# Fitting a minibinder to a Bacteroidota thioredoxin

The binder covered an exposed target strand, a hydrophobic patch near the target's N-terminus, and a tryptophan beside a pair of cysteines. The target was a thiol-disulfide isomerase or thioredoxin from Bacteroidota. Every structure and effect described here was computed, and none was measured.

Target sequence: MKRSLLIFSFLLLNFSNVLAQLPIDEQKKMVGQKIGALKFTDYILNVADQENFENKYKILEFWASWCKPCLKAVPHLNKLKSKFTDRKDLIFLSITHESPEKIKATLDKIKFETSVVSDQNKKIHKDLKIEFNGVMILPRTVLINSKNKVVWYGTPSQLNKKIINQFLEANEEL

Starting binder, 75 residues: DSDADFTIKLFVEDGKLGIEVVKQSDKELSKEVQELLKKVEGMKIENEKQILKIANKIVKVAKKNGQHVKVFVMQ

Predicted starting complex, target first:
Amino acid sequence: MKRSLLIFSFLLLNFSNVLAQLPIDEQKKMVGQKIGALKFTDYILNVADQENFENKYKILEFWASWCKPCLKAVPHLNKLKSKFTDRKDLIFLSITHESPEKIKATLDKIKFETSVVSDQNKKIHKDLKIEFNGVMILPRTVLINSKNKVVWYGTPSQLNKKIINQFLEANEEL
Amino acid sequence: DSDADFTIKLFVEDGKLGIEVVKQSDKELSKEVQELLKKVEGMKIENEKQILKIANKIVKVAKKNGQHVKVFVMQ
Repeated sequence: MKRSLLIFSFLLLNFSNVLAQLPIDEQKKMVGQKIGALKFTDYILNVADQENFENKYKILEFWASWCKPCLKAVPHLNKLKSKFTDRKDLIFLSITHESPEKIKATLDKIKFETSVVSDQNKKIHKDLKIEFNGVMILPRTVLINSKNKVVWYGTPSQLNKKIINQFLEANEEL
Repeated sequence: DSDADFTIKLFVEDGKLGIEVVKQSDKELSKEVQELLKKVEGMKIENEKQILKIANKIVKVAKKNGQHVKVFVMQ
């Protein structure tokens, strides 16, 4: 009786301990980690070619031209950026995996006031777990401090002036 | 997206799973993947984790059938 119950409990524990690997779980692990320098395959709008982002606070917004919720968020992101023009150490980067041609076609229809870049090789998408195991999540917001430490993941709808102020204040002493 | 045989876009419309398949080769999507998509299309989605688990299952089943797919989750 006791031996049979122990065997049954052991089998149940073994089957129940398998965890799925999801991009959002990998993103949680990224918080607090330092990343390498941000380099992109193409620099399209409101940004110098090969611009250096070191020592800047970075708000990353991942998007695609066919992503309706991404495009719907652009006016909100433009408004947020306009509230921080006095912060020369803060940059808003709108990042897509798409080609310069697809980006420029989108720019003909939708005004981005953020800096627009392409990560066609998806190195940055993969490094930040925006794409993981063949799954990509869009839209996605990442806050990275001036020392290249990942601080926060979210969506454009979750991003507001209060969160940005907390991000800037908390990380200035680190 | 040039490194996949298919791109599969998952989105939520009226609280239910929508699916769009973009063919990037002359291959047909495997029957097992097609049956999975039929099973989950229109499923009620209450949270992000549900749709991401479906996305992972699609990638896993496609790989089992020798196909490389990219799955995009929009929310």

The binder's third strand paired with the target backbone at Gly134, Met136 and Leu138, laying side chains against target Trp66. Its second helix covered target Leu22, Ile24, Val135 and Ile137. Each mutant was made from the best design so far, called the parent, and all replacements were in the binder.

## 1. Asn56Phe/Val69His/Lys70His

Binder Asn56, in helix 2, hydrogen-bonded to the backbone of target Gln21. On strand 3, Val69 grazed target Gly134 and Lys70 formed a salt bridge with target Glu131. With these replacements introduced, predicted affinity fell sharply.

Phe56 lay against target Val18 and Asn133, while both histidines made only marginal contact. Losing the hydrogen bond and salt bridge together may have contributed, as may the bulk at 56. The starting design remained the parent.

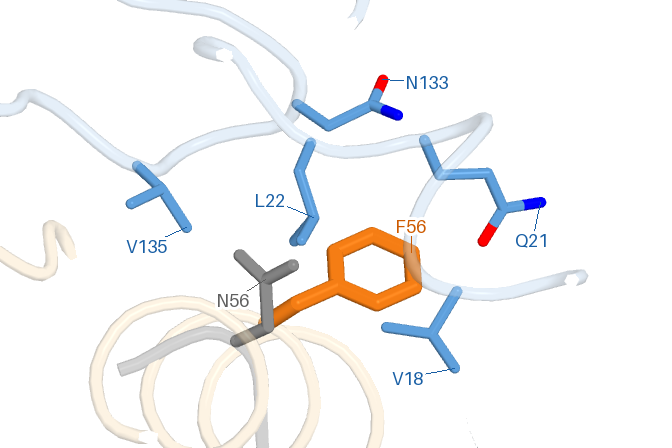
Asn56Phe near target Val18, Gln21 and Asn133, with the old side chain gray, the new one orange and target residues blue. Only one of the repeated predictions is pictured each time, with dashes for its possible hydrogen bonds; the text follows the consensus of the predictions, so the two can differ.

## 2. Lys9Arg/Met43Gln/Lys49Arg

Binder Lys9, on strand 1, rested on target Trp66, and Lys49, in helix 2, on target Leu22. Loop residue Met43 had no lasting contact. Given these replacements, binding was expected to improve, and the mutant became the parent.

Arg9 stayed on Trp66 and Gln43 remained off the interface. Arg49 added target Ile24 and a salt bridge to target Asp25, though near the like charge of target Lys28. Arginine's longer reach plausibly helped, even as binder Asp1 and Lys70 lost their salt bridges, but no replacement was tested alone.

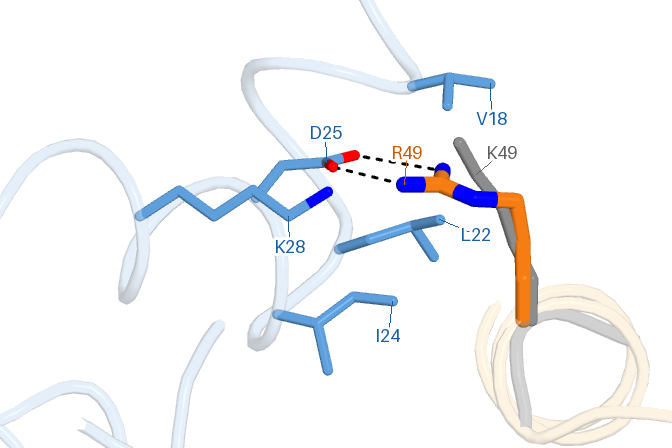
Lys49Arg with target Leu22, Ile24, Asp25 and Lys28.

## 3. Glu48Leu/Ile51Met/Met74Ile

In binder helix 2, Glu48 touched target Ile24 and paired with target Arg140, while Ile51 lay off the interface. Met74, on strand 3, met target Trp66 and Cys67. The predicted verdict was a gain, and all three replacements were carried forward.

Leu48 traded the salt bridge for contact with target Ile137, keeping Ile24. Ile74 sat against target Trp66 and Pro69, Met51 made no lasting contact, and the salt bridges of binder Asp1 and Lys70 returned. A better hydrophobic fit at 48, 74 or both could explain the gain.

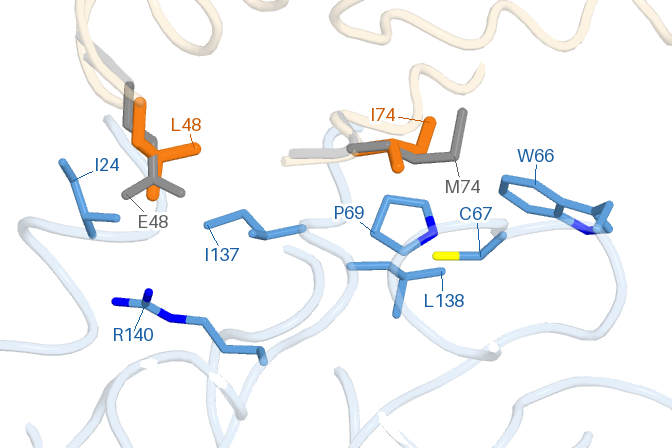
Glu48Leu and Met74Ile with target Ile24, Trp66, Pro69, Ile137 and Arg140.

## 4. Glu41Lys/Asn56Gln/Lys63Ala

Of these binder residues, only Asn56 engaged the target, through the Gln21 backbone. Compared with the parent, the mutant showed little change in predicted affinity and was set aside.

Gln56 gave up the hydrogen bond and leaned on target Leu22, suggesting that this bond was replaceable.

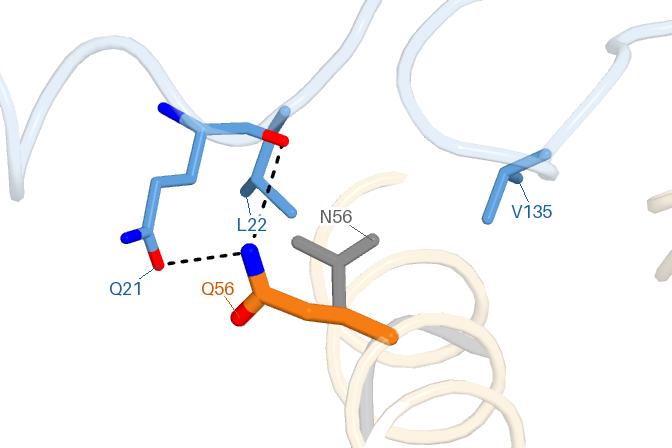
Asn56Gln with target Gln21, Leu22 and Val135.

## 5. Arg49Ala/Lys53Leu/Val71Tyr

Binder Arg49 reached target Leu22, Ile24 and Asp25, and Lys53, a helical turn away, also touched Leu22. Val71, on strand 3, made backbone hydrogen bonds with target Gly134 and Met136. Once these were replaced, the binder was predicted to grip far more loosely than the parent.

Ala49 and Leu53 lost touch with the target. Tyr71 kept the backbone bonds and pressed on target Val135, but the binder shifted and its Ala55 left Val135. Lost helix contacts and crowding by the ring were both plausible causes.

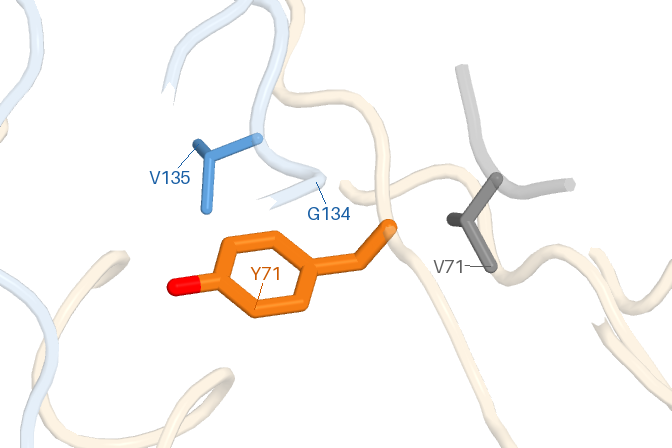
Val71Tyr with target Gly134 and Val135.

## 6. Arg9Lys/Leu52Phe/Val71Leu

Binder Arg9 lay on target Trp66, Leu52 in helix 2 nestled among target Leu22, Pro23, Ile24 and Ile137, and Val71 paired with the target strand. For this mutant, computed affinity fell far below the parent's.

Lys9 kept Trp66. Phe52 and Leu71 retained the old contacts and both reached target Val135, while binder Lys70 lost its salt bridge. Larger side chains converging on Val135 probably overfilled the space, so added contact need not mean better fit.

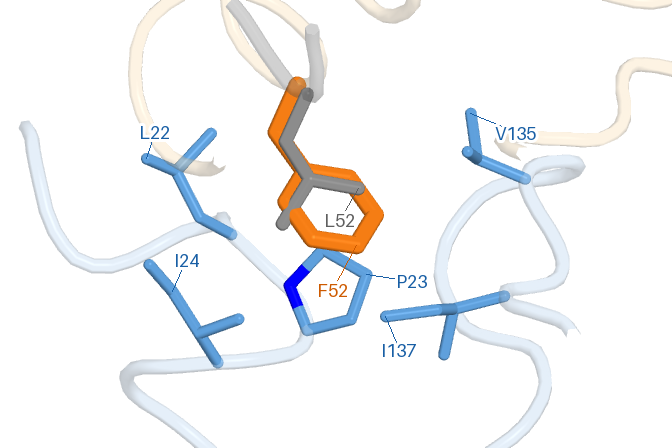
Leu52Phe with target Leu22, Pro23, Ile24, Val135 and Ile137.

## 7. Arg49Asn/Val71Leu/Ile74Met

Binder Arg49 bridged to target Asp25, Val71 bonded to the target strand, and Ile74 touched target Trp66 and Pro69. With the three replacements introduced, modelled affinity dropped steeply.

Asn49 only brushed target Leu22 and Ile24, Met74 returned to target Trp66 and Cys67, and Leu71 again met target Val135. Enlarging position 71 was a recurring suspect, although the contacts surrendered at 49 and 74 could also have mattered.

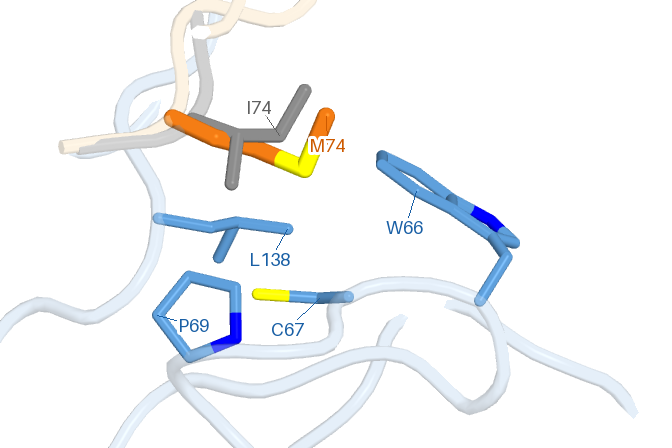
Ile74Met with target Trp66, Cys67 and Pro69.

## 8. Phe11Trp/Asn56Gln/Lys57Ala

Binder Phe11, on strand 1, and Lys57, in helix 2, had no regular target partner, whereas Asn56 bonded to target Gln21. Given these replacements, expected binding was essentially unaltered, and the parent stayed.

Gln56 again settled on target Leu22, apparently an even exchange. Trp11 and Ala57 remained outside the interface.

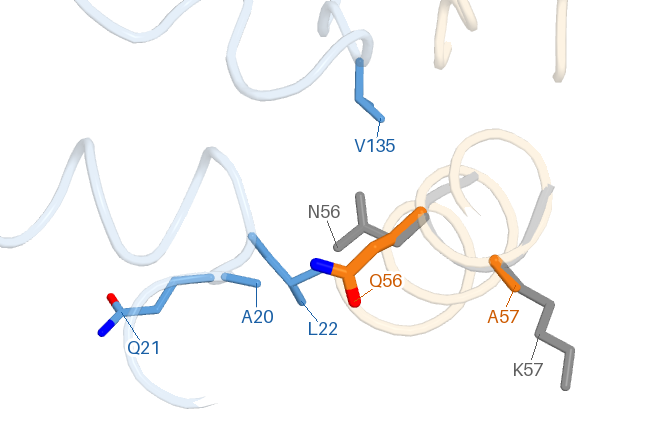
Asn56Gln and Lys57Ala with target Ala20, Gln21 and Leu22.

## 9. Val22Ile/Lys57Ser/Ala62Gly

Binder Val22, on strand 2, and Lys57 and Ala62, in helix 2, made no persistent target contact. The predicted verdict was neutral, and nothing was carried forward.

The new residues found no target partners either, which probably explained the indifference.

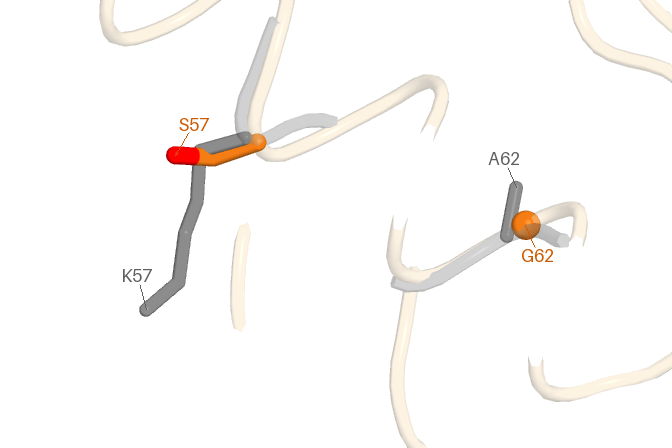
Lys57Ser and Ala62Gly, with no target residue near enough to draw.

## 10. Ser2Pro/Phe6Tyr/Glu41Lys

Binder Ser2 and Glu41 lay in loops and Phe6 on strand 1, all off the interface. Once they were replaced, the binder was predicted to grip about as tightly as the parent, which was retained.

None of the new side chains engaged the target, so even the charge reversal at 41 seemed to matter little.

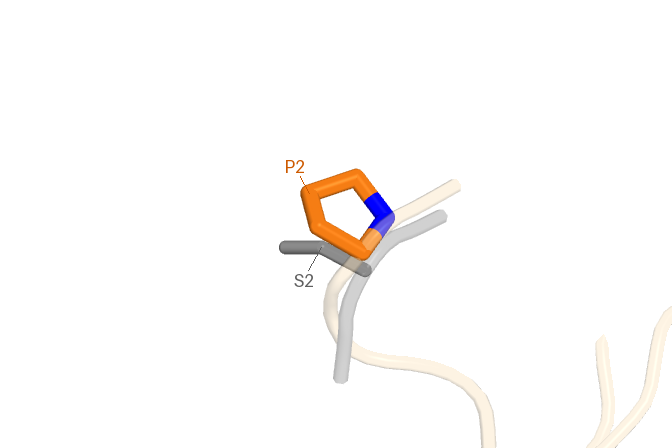
Ser2Pro, with no target residue within drawing distance.

## 11. Phe72Lys/Val73Leu/Ile74Gly

On binder strand 3, Phe72 touched target Trp66, His97, Met136 and Leu138. Val73 made backbone bonds with the last two, and Ile74 met target Trp66 and Pro69. Relative to the parent, the mutant showed a large loss of predicted affinity.

It could not be placed reliably on the target, so its contacts were unknown. A charge on a hydrophobic surface, extra bulk at 73 and a flexible glycine may together have disrupted the pairing strand.

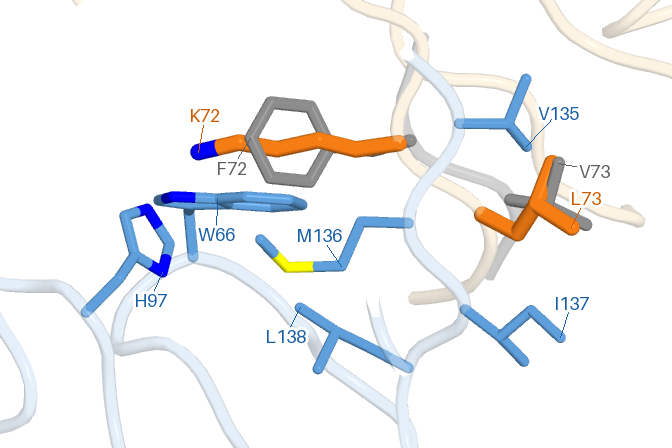
Phe72Lys and Val73Leu laid onto the parent's pose, with target Trp66, His97 and Val135 through Leu138.

## 12. Arg9Val/Phe72Val/Val73Ile

Binder Arg9 and Phe72 shared target Trp66, with Phe72 also reaching target His97, Met136 and Leu138. Val73 paired with the target strand. For this mutant, predicted affinity fell relative to the parent.

Val9 kept Trp66, Val72 lost only His97, and Ile73 preserved the backbone bonds. However, binder Ile74 slipped from Trp66 toward target Cys67, Leu48 left target Ile137, and Lys70 lost its salt bridge. The loss may have reflected this scattered repacking, which could not be traced to one replacement.

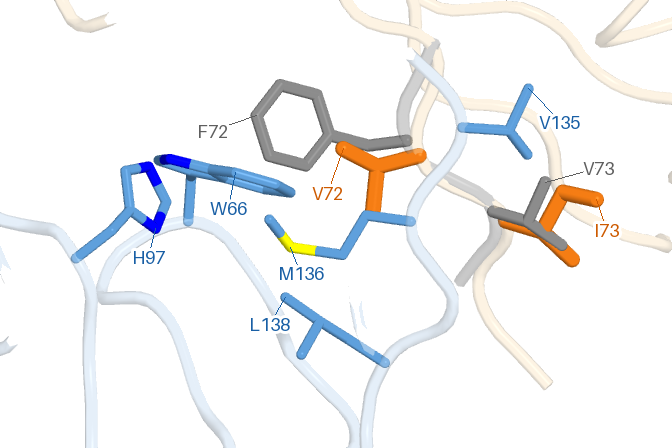
Phe72Val and Val73Ile with target Trp66, His97, Met136 and Leu138.

## 13. Arg49Tyr/Phe72Ser/Gln75Leu

Binder Arg49 contacted target Leu22, Ile24 and Asp25, and Phe72 covered the patch around target Trp66. Terminal Gln75 bonded to the backbone of target Leu138 and touched target Thr155. With these replacements introduced, predicted affinity held roughly steady, and the parent was kept.

Tyr49 retained only Leu22, Ser72 only Trp66, and Leu75 only the backbone bond. These thinner contacts did not explain the result, which suggested that neither the Asp25 salt bridge nor the ring at 72 was indispensable.

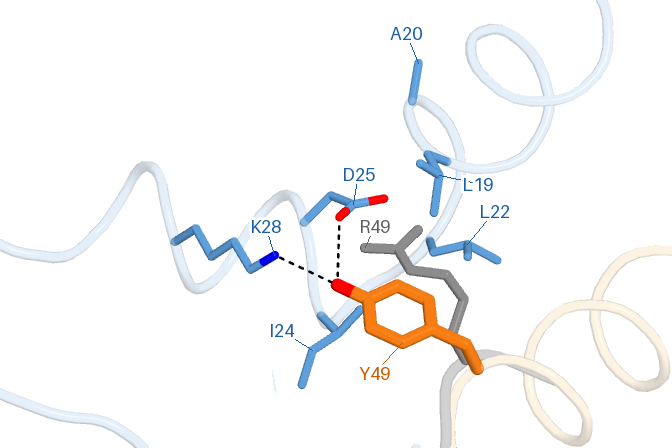
Arg49Tyr with target Leu22, Ile24, Asp25 and Lys28.

## 14. Lys70Tyr/Val71Trp/Gln75His

Binder Lys70 paired with target Glu131, close to target Lys122. Val71 and Gln75 bonded to the target strand, and Gln75 also touched target Thr155. Given these replacements, expected binding was greatly diminished.

Tyr70 hydrogen-bonded to Lys122 and Glu131, His75 lost Thr155, and the backbone pairing survived. Trp71 lay on target Val135, which binder Ala55 no longer touched. As with tyrosine at 71, a large ring may have wedged the helix away.

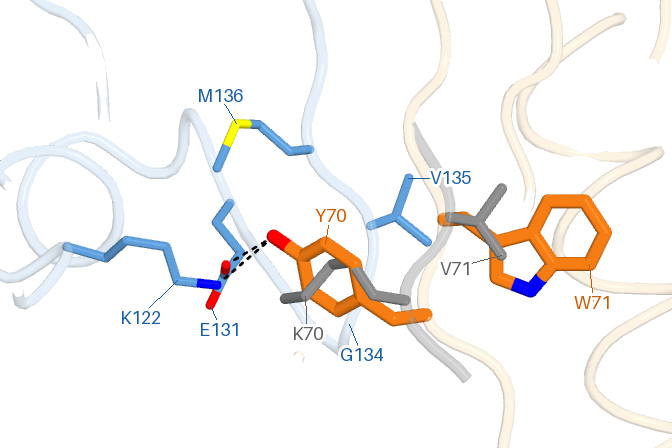
Lys70Tyr and Val71Trp with target Lys122, Glu131 and Val135.

## 15. Gln24His/Lys53Glu/Asn56Gln

Binder Gln24 sat in a loop off the interface, Lys53 rested on target Leu22, and Asn56 bonded to target Gln21. The computed verdict was neutral, leaving the parent in place.

Glu53 only skimmed Leu22, while Gln56 both touched it and kept the Gln21 bond. This may have offset the contacts that binder Leu48 and Lys70 lost elsewhere.

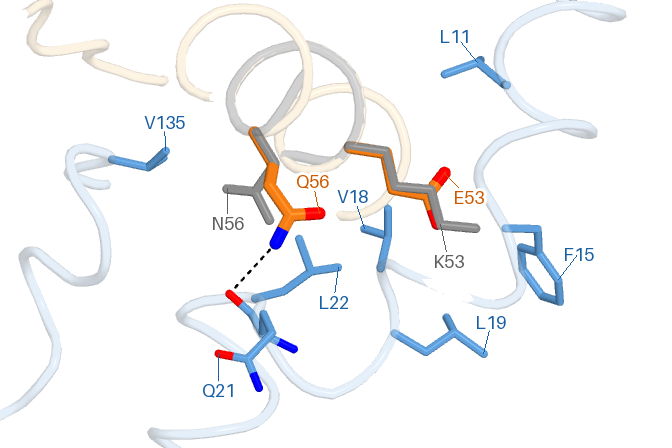
Asn56Gln and Lys53Glu near target Gln21 and Leu22, with the parent laid onto the mutant's pose.

## 16. Arg9Phe/Ala55Trp/Asn56His

Binder Arg9 touched target Trp66. In helix 2, Ala55 faced target Val135 and Asn56 bonded to target Gln21. Compared with the parent, the mutant showed a severe loss of modelled affinity.

Phe9 stayed on Trp66, Trp55 spread over target Leu22, Asn133 and Val135, and His56 exchanged the hydrogen bond for contact with target Leu19 and Ala20. Binder Lys70 lost its salt bridge. Crowding around Val135 was again a reasonable inference, though Ala55Trp was not tested alone.

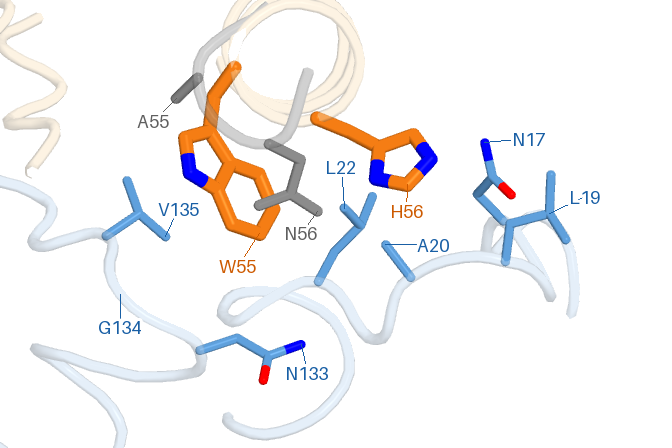
Ala55Trp and Asn56His with target Leu19, Ala20, Leu22, Asn133 and Val135.

## 17. Ser30Ala/Lys57Ser/Phe72His

Binder Ser30, in a loop, and Lys57 lacked target partners, while Phe72 met target Trp66, His97, Met136 and Leu138. Once they were replaced, the predicted grip was about as tight as before, and the parent stood.

His72 kept only Trp66 and Met136. Like the earlier serine, it suggested that this position tolerated a smaller polar residue.

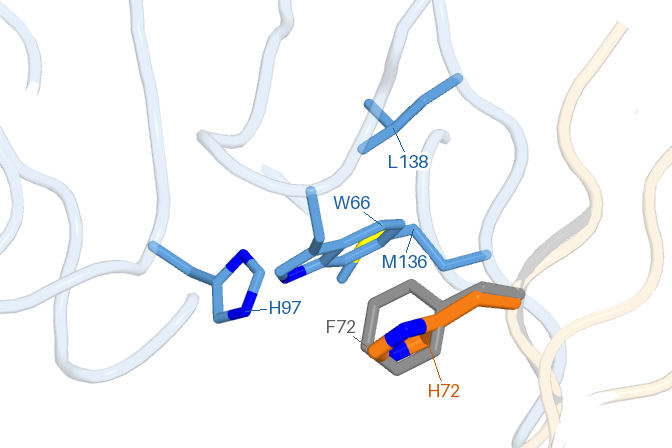
Phe72His with target Trp66, His97, Met136 and Leu138.

## 18. Lys57Ala/Lys60Asp/His68Asp

Binder Lys57 and Lys60, in helix 2, and His68, on strand 3, had no sustained target contact. For this mutant, predicted affinity stayed about level, and it was not adopted.

The new residues remained off the interface. Binder Asp1 lost its salt bridge to target Lys122, which therefore seemed to contribute little.

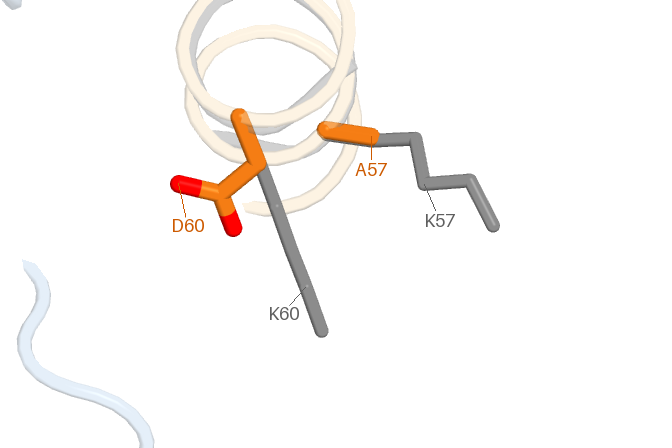
Lys57Ala and Lys60Asp, with no target residue close enough to show.

## What the target wanted from a binder

The best design was mutant 3, which carried Lys9Arg/Met43Gln/Glu48Leu/Lys49Arg/Ile51Met/Met74Ile and was predicted to bind better than the start.

Final sequence: DSDADFTIRLFVEDGKLGIEVVKQSDKELSKEVQELLKKVEGQKIENLRQMLKIANKIVKVAKKNGQHVKVFVIQ

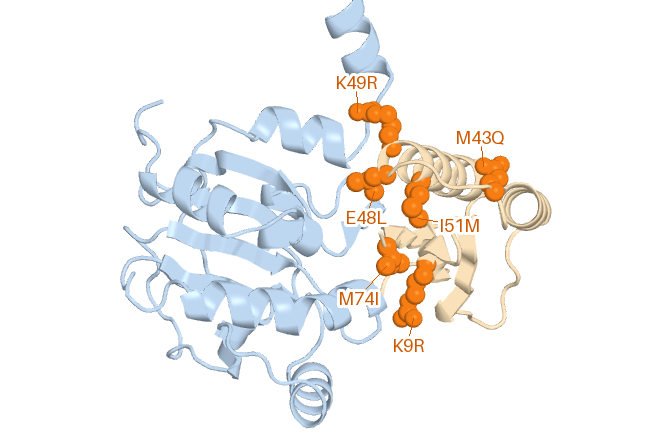
The final complex, with the target pale blue, the binder pale orange and side chains differing from the start as orange spheres.

The predictions favored a binder whose positions 71, 73 and 75 paired through the backbone with target Gly134, Met136 and Leu138. Around this strand, they favored aliphatic side chains: binder Leu48 and Leu52 on target Ile24 and Ile137, and Ile74 on target Trp66 and Pro69. Arginines at binder positions 9 and 49 accompanied a gain. Tyrosine at 49, glutamine at 56, and serine or histidine at 72 appeared tolerated, while changes confined to positions off the interface made little difference.

Above all, the predictions favored compact residues around target Val135, namely binder Val71, Ala55 and Leu52. Every mutant that enlarged one of them fared far worse, although each carried other replacements too. They also argued for keeping valine at 73, and against rings at 56 or rewriting positions 72 to 74 with a charge and a glycine.